A nanobody against a helical face of Hepn

The surface this nanobody covers on the bacterial protein Hepn is mostly helical. It combines exposed methionine and aromatic side chains with polar and charged groups, and is bordered by loops carrying arginines. Every structure here, and every gain, loss or tie in binding, is a computational estimate and not a measurement.

Target sequence: MGTAKQTEEWFKQAEYDLGTAEAMFRSRRYIYTVFMCHLCLEKALKGLLSKRGHVPMKSHDLVFLLDRIGADIPEQHAEFLEMLNEVSVPTRYPDELDQMVAQYPRKRAAEILELCREVYTWLKNCL

Starting nanobody: EVQLVESGGGLVQPGGSLRLSCTASGMIDRIYFMGWYRQAPGNQRELAATIFSDGGTDYADSVKGRFTISRDKNTVYLQMNSLKPEDTAVYYCHLFAETEEDGISFYWGQGTQVTVSS

Computed backbone of the complex, before any changes:
Amino acid sequence: MGTAKQTEEWFKQAEYDLGTAEAMFRSRRYIYTVFMCHLCLEKALKGLLSKRGHVPMKSHDLVFLLDRIGADIPEQHAEFLEMLNEVSVPTRYPDELDQMVAQYPRKRAAEILELCREVYTWLKNCL
Amino acid sequence: EVQLVESGGGLVQPGGSLRLSCTASGMIDRIYFMGWYRQAPGNQRELAATIFSDGGTDYADSVKGRFTISRDKNTVYLQMNSLKPEDTAVYYCHLFAETEEDGISFYWGQGTQVTVSS
Repeated sequence: MGTAKQTEEWFKQAEYDLGTAEAMFRSRRYIYTVFMCHLCLEKALKGLLSKRGHVPMKSHDLVFLLDRIGADIPEQHAEFLEMLNEVSVPTRYPDELDQMVAQYPRKRAAEILELCREVYTWLKNCL
Repeated sequence: EVQLVESGGGLVQPGGSLRLSCTASGMIDRIYFMGWYRQAPGNQRELAATIFSDGGTDYADSVKGRFTISRDKNTVYLQMNSLKPEDTAVYYCHLFAETEEDGISFYWGQGTQVTVSS
């Protein structure tokens, strides 16, 4: 059951994740910048689900969460969420992480961080 | 269930030192990074220090040169030297990890109080 306090807690944690993404970017840890952006938006979506009376599931699927909300989100934000949703984290092998690091140079991570801020602001305004 | 247990907080005089520790327990498949946030009364939480799985570290400008983060397996430490009254805060351990229960997730400890007072 979603409550005003549950919604507030989700967005408080999302804000912390965004702050962490920014710290990772300053540290030149671009893969972690991207991962923290994903987690930020996941929590923001869960916060909106909670506001609308849903019990948020333990899903990391941004598109699934967005569909559950049913909000009329701008196409560019939906496209960003779809792209971010496809970013996978290597699970068991250190050399997979090194390969992932090469996929996220500073410019790409900066673009992702900027879009993350825009989508986060939009989601927060839906409160 | 993943749990983070902090210890080592307390009251110290300005210029003093404290060492915080935090142990992560539960079914953790891989740790990506651990670290410490802090929150002074009336303020938002500030990321103070992070240690990554490759051993790299990052510090907020406000603590750089005075705080040292280190890790031994699932335990992270924060050595805090030359403490100032502005370091007074609740210090929260954090963990970014992959776990069997939650997948890739970010976890918080319950916090430990550090008070720097003359």

Residues are numbered sequentially along each chain, without an antibody numbering scheme. Mutations are always in the binder, and each design is built on and compared with the running best, initially the starting nanobody.

The first design is R30->L/F52->Y/F96->L. Binder R30 grazes the target around P90 to L97, F52 rests on target M24, R29 and Y32, and F96 on target F35, M36 and L39. Swapping these in is predicted to leave a weaker binder. No reliable pose emerges, and the loss cannot be assigned to one mutation.

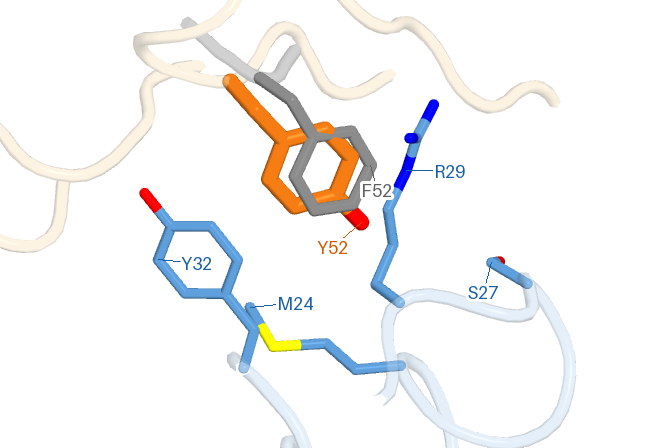
F52->Y beside target M24, S27, R29 and Y32, with the old side chain gray, the new one orange and the target's residues blue. In every panel, a dashed line is a polar contact in that particular model; the text goes by what most predictions agree on, which may be fewer bonds.

In F33->L/F52->Y/S105->N, binder F33 shares target M24 and Y32 with F52, while S105 only brushes target L39 and H60. This design is predicted to underperform the running best by a wide margin. Its placement is uncertain, though leucine may cover less of the patch than the ring at 33.

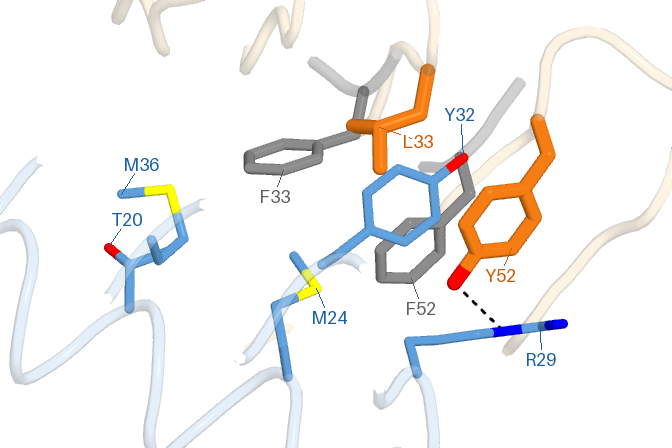
F52->Y and F33->L near target T20, M24, R29, Y32 and M36.

D58->Q replaces an aspartate that lies against target S27 and hydrogen-bonds to it. Carrying it, the binder is expected to attach much less firmly. The model finds no dependable pose. The short acidic side chain may suit an edge near target R29 better than a longer neutral one.

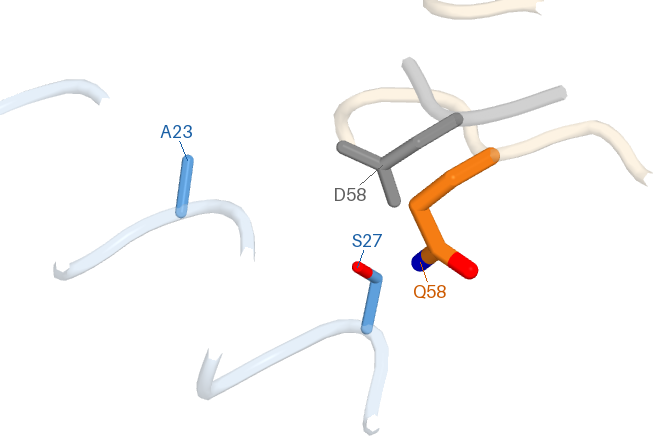
D58->Q near target A23 and S27.

Y32->V/F33->H/F106->L changes three aromatics. Binder Y32 touches target Y32 and V89 and hydrogen-bonds to the P90 backbone, F33 covers target M24 and Y32, and F106 covers target M36 and L39. The computed call is a large loss. No clear pose results, plausibly because so much nonpolar surface goes at once.

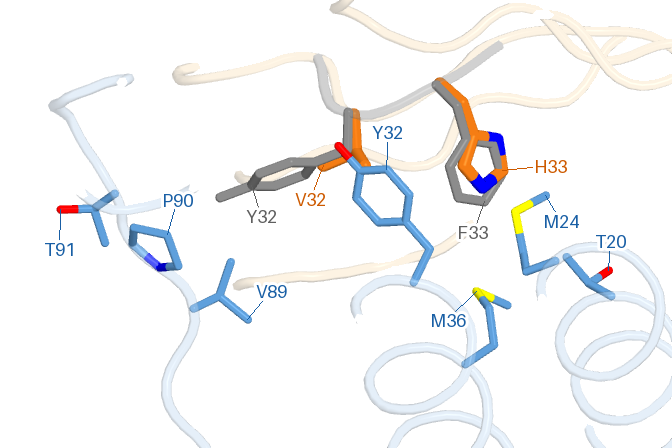
Y32->V and F33->H laid onto the earlier design's pose, near target M24, Y32, V89 and P90.

F33->L/F52->R/D58->W alters both rings over target M24 and Y32, along with the partner of target S27. Relative to the running best, it is predicted to bind far worse. The pose is unresolved. An arginine at 52 could repel target R29, but D58 has already proved sensitive on its own.

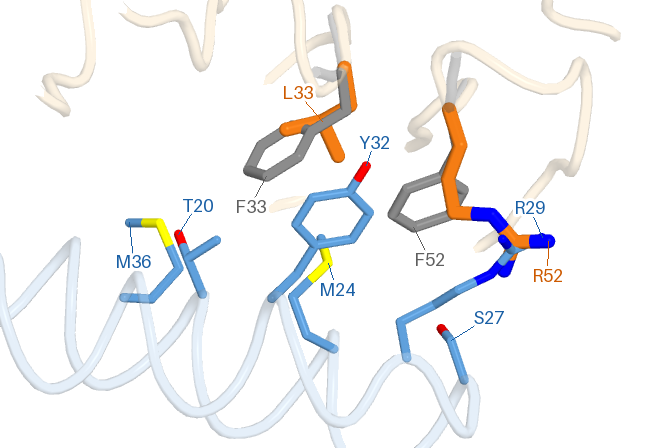
F52->R and F33->L laid onto the earlier design's pose, near target M24, R29 and Y32.

F52->Y/F96->L/E98->P revisits the rings on the target's M24 and F35 patches and replaces a glutamate lying against target T91. These swaps are predicted to make a much stronger binder, and all are carried forward. Y52 keeps the old contacts, L96 holds target F35 and M36, and P98 meets target R92. Binder R30 now reaches target P94, while binder Y32 gains target F35 and moves its hydrogen bond to the T91 backbone. Proline may stiffen CDR3 in a useful shape. However, the first design differs from this one at both 30 and 98, so its role is not isolated.

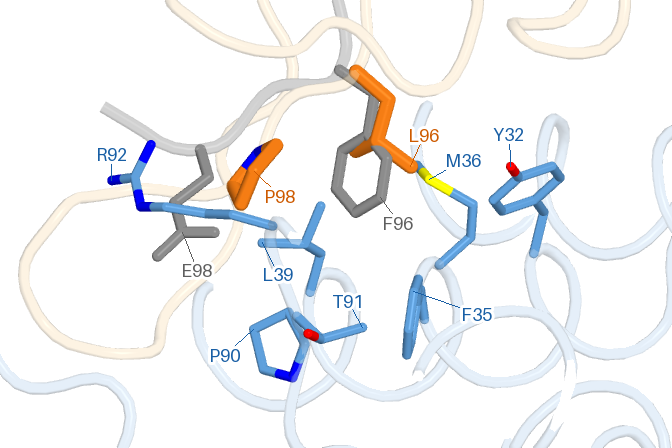
F96->L and E98->P near target F35, M36, L39, T91 and R92.

Y52->F removes the hydroxyl from the ring on target M24, R29 and Y32. This design roughly matches the running best in predicted binding, and Y52 stays. Phenylalanine touches the same residues, suggesting that the hydroxyl contributed little to the preceding gain.

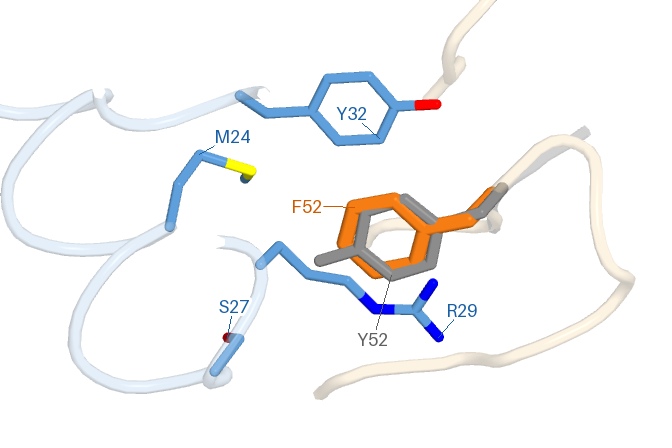
Y52->F near target M24, S27, R29 and Y32.

Y52->D puts an acid in place of that same ring. With it, the binder is expected to attach far less firmly. D52 forms a salt bridge with target R29, but binder D54 loses its own, and the packing at 52 disappears. A relocated charge pair apparently cannot replace aromatic cover.

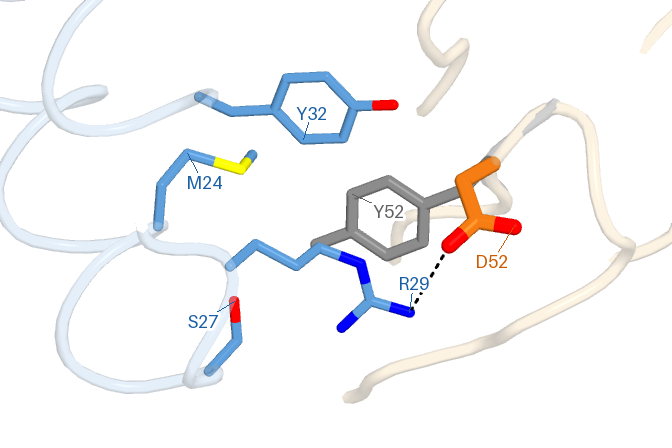
Y52->D near target M24, S27, R29 and Y32.

S105->G changes a CDR3 residue with no lasting target contact. The computed call is a gain, and G105 is kept. Glycine makes no steady contact either, although binder D58 recovers a hydrogen bond to target S27. The local contacts do not explain the result; added backbone freedom may help the loop settle.

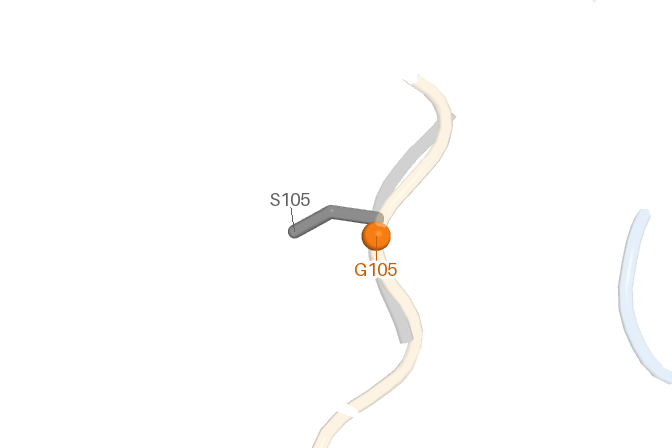
S105->G, with no target residue close enough to be drawn.

In R30->Q/F33->T/F106->H, the old binder residues touch target R92 and P94, target M24 and Y32, and target M36, respectively. Against the running best, predicted binding is far worse. No trustworthy pose is found. Making both phenylalanine sites more polar is a plausible cause.

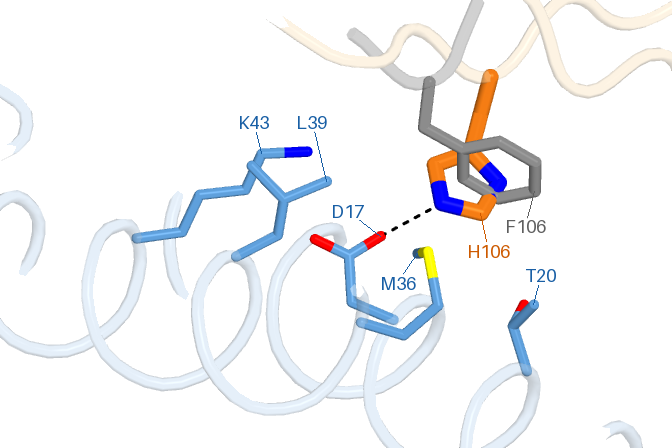
F106->H near target D17, T20, M36, L39 and K43.

Y32->R replaces the binder ring that contacts target Y32, F35 and L97 and hydrogen-bonds to the T91 backbone. The swap is predicted to leave a much weaker binder. Arginine preserves the hydrogen bond but loses target F35, and salt bridges rearrange elsewhere. This hydrophobic site probably suits a flat ring better than a flexible, charged chain.

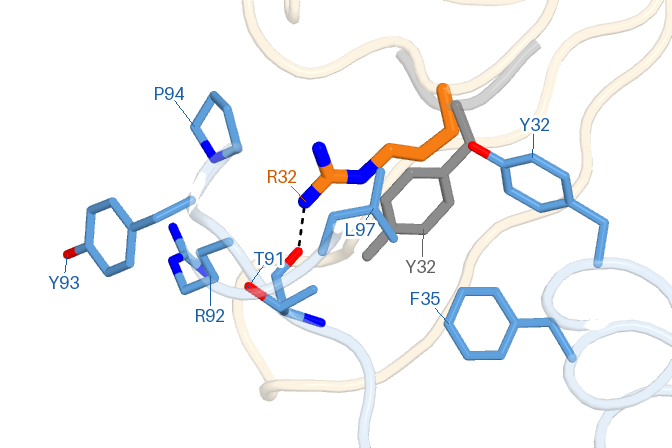
Y32->R near target Y32, F35, T91 and L97.

R30->Y changes the binder residue resting on target R92 and P94. This design is predicted to outperform the running best and takes its place. Y30 keeps those contacts and adds target L97, while binder W108 gains packing against target Y16. The ring likely covers the proline and leucine better, and it removes a positive charge beside target R92.

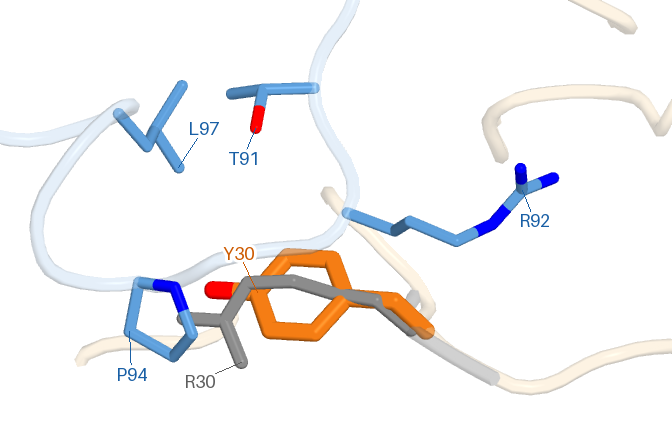
R30->Y near target T91, R92, P94 and L97.

Y52->Q/P98->L/G103->R replaces the ring on target M24, R29 and Y32, the proline against target R92, and a glycine skimming target H60 and P90. Carrying these, the binder is expected to hold much less firmly. It has no convincing pose. The loss fits a need for a ring at 52, though either CDR3 mutation could contribute.

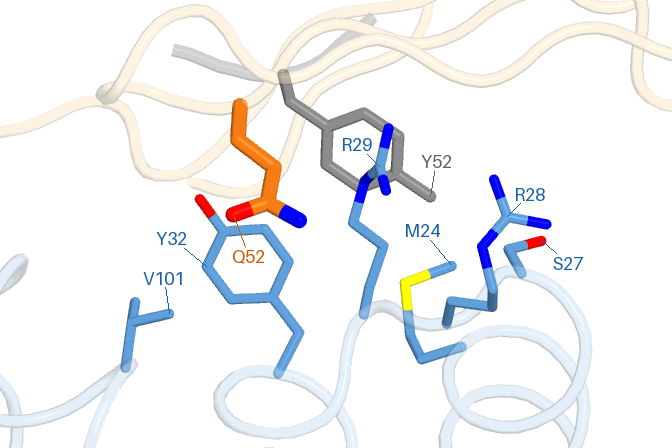
Y52->Q near target M24, S27, R29 and Y32.

In D54->Q/P98->W/T99->Y, binder D54 forms a salt bridge with target R29, P98 leans on target R92, and T99 hydrogen-bonds to R92 through its backbone. The computed call is essentially no change, so the running best stands. Q54 hydrogen-bonds to target Y32 and D98 and touches L97, W98 spreads over target P90, T91 and R92, and Y99 makes no steady contact. Binder D58 takes over the salt bridge, while binder Y32 and L96 lose target F35. Gains and losses may cancel, and proline is not the only workable residue at 98.

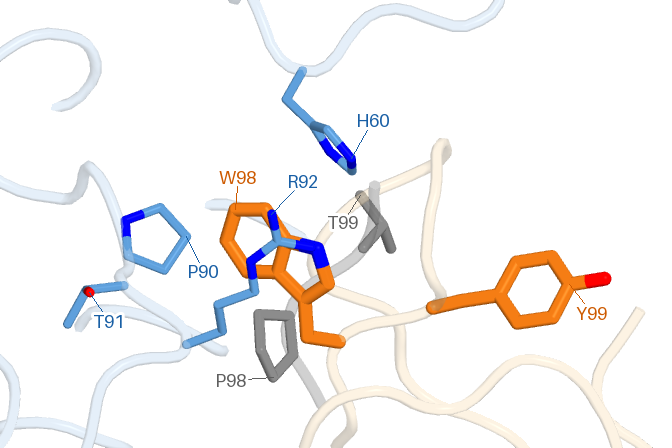
P98->W and T99->Y near target H60, P90, T91 and R92.

F106->H, now alone, changes the ring on target M36. Relative to the running best, it is predicted to bind far worse. Histidine still touches M36 and adds a hydrogen bond to target D17, but binder Y37 loses its bond to target T20 and R45 its packing on target Y16. A polar ring seems to unsettle the neighboring framework contacts.

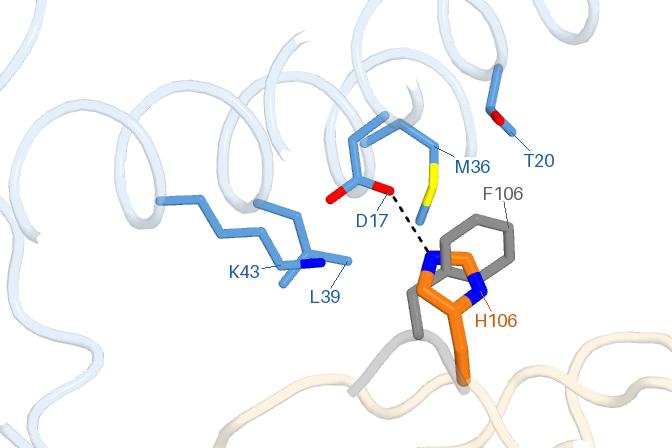
F106->H near target D17, T20, M36, L39 and K43.

Y30->D/Y32->F/F106->E changes the binder rings on target R92, P94 and L97, on target Y32, F35 and L97, and on target M36. These swaps are predicted to leave a far weaker binder. D30 makes no steady contact, and F32 keeps target Y32 and F35 but loses the backbone hydrogen bond. E106 trades target M36 for L39 and pairs with target K43, yet sits near the like-charged D17. Each could contribute to the loss.

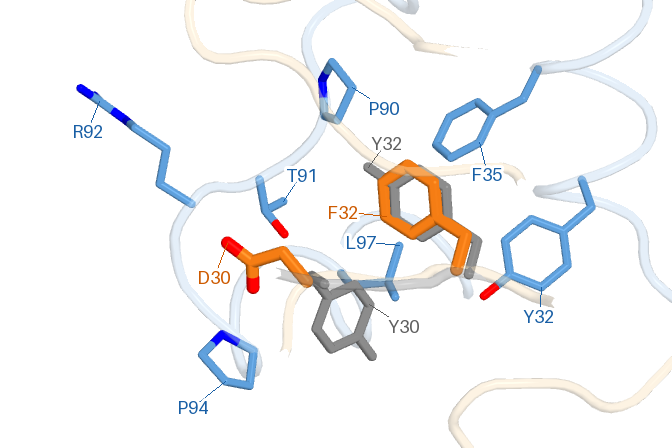
Y32->F and Y30->D near target Y32, F35, P90, R92, P94 and L97.

The best design overall carries R30->Y/F52->Y/F96->L/E98->P/S105->G. It is predicted to bind far better than the start, with a confidently modelled interface.

Final nanobody: EVQLVESGGGLVQPGGSLRLSCTASGMIDYIYFMGWYRQAPGNQRELAATIYSDGGTDYADSVKGRFTISRDKNTVYLQMNSLKPEDTAVYYCHLLAPTEEDGIGFYWGQGTQVTVSS

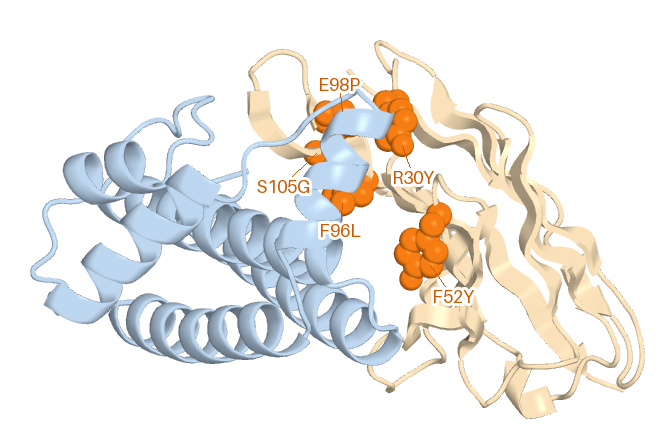
The final complex, with the target pale blue, the binder pale orange and the side chains that differ from the start as orange spheres.

The predictions favor aromatic cover of this target's nonpolar patches. They support binder Y30 over target P94 and L97, binder Y32 against target F35 and the T91 backbone, phenylalanine or tyrosine at 52 over target M24 and Y32, and F106 on target M36. Binder F33 also looks worth keeping, although it was changed only alongside other residues. In CDR3, the favored combination is L96 with P98, plus glycine at 105. Around the edge, the models favor keeping binder D58 by target S27, an acid within reach of target R29, and the framework contacts of Y37, R45 and W108 with target T20 and Y16. They argue against trading interface rings for polar or charged side chains, even when the replacement gains a hydrogen bond or salt bridge.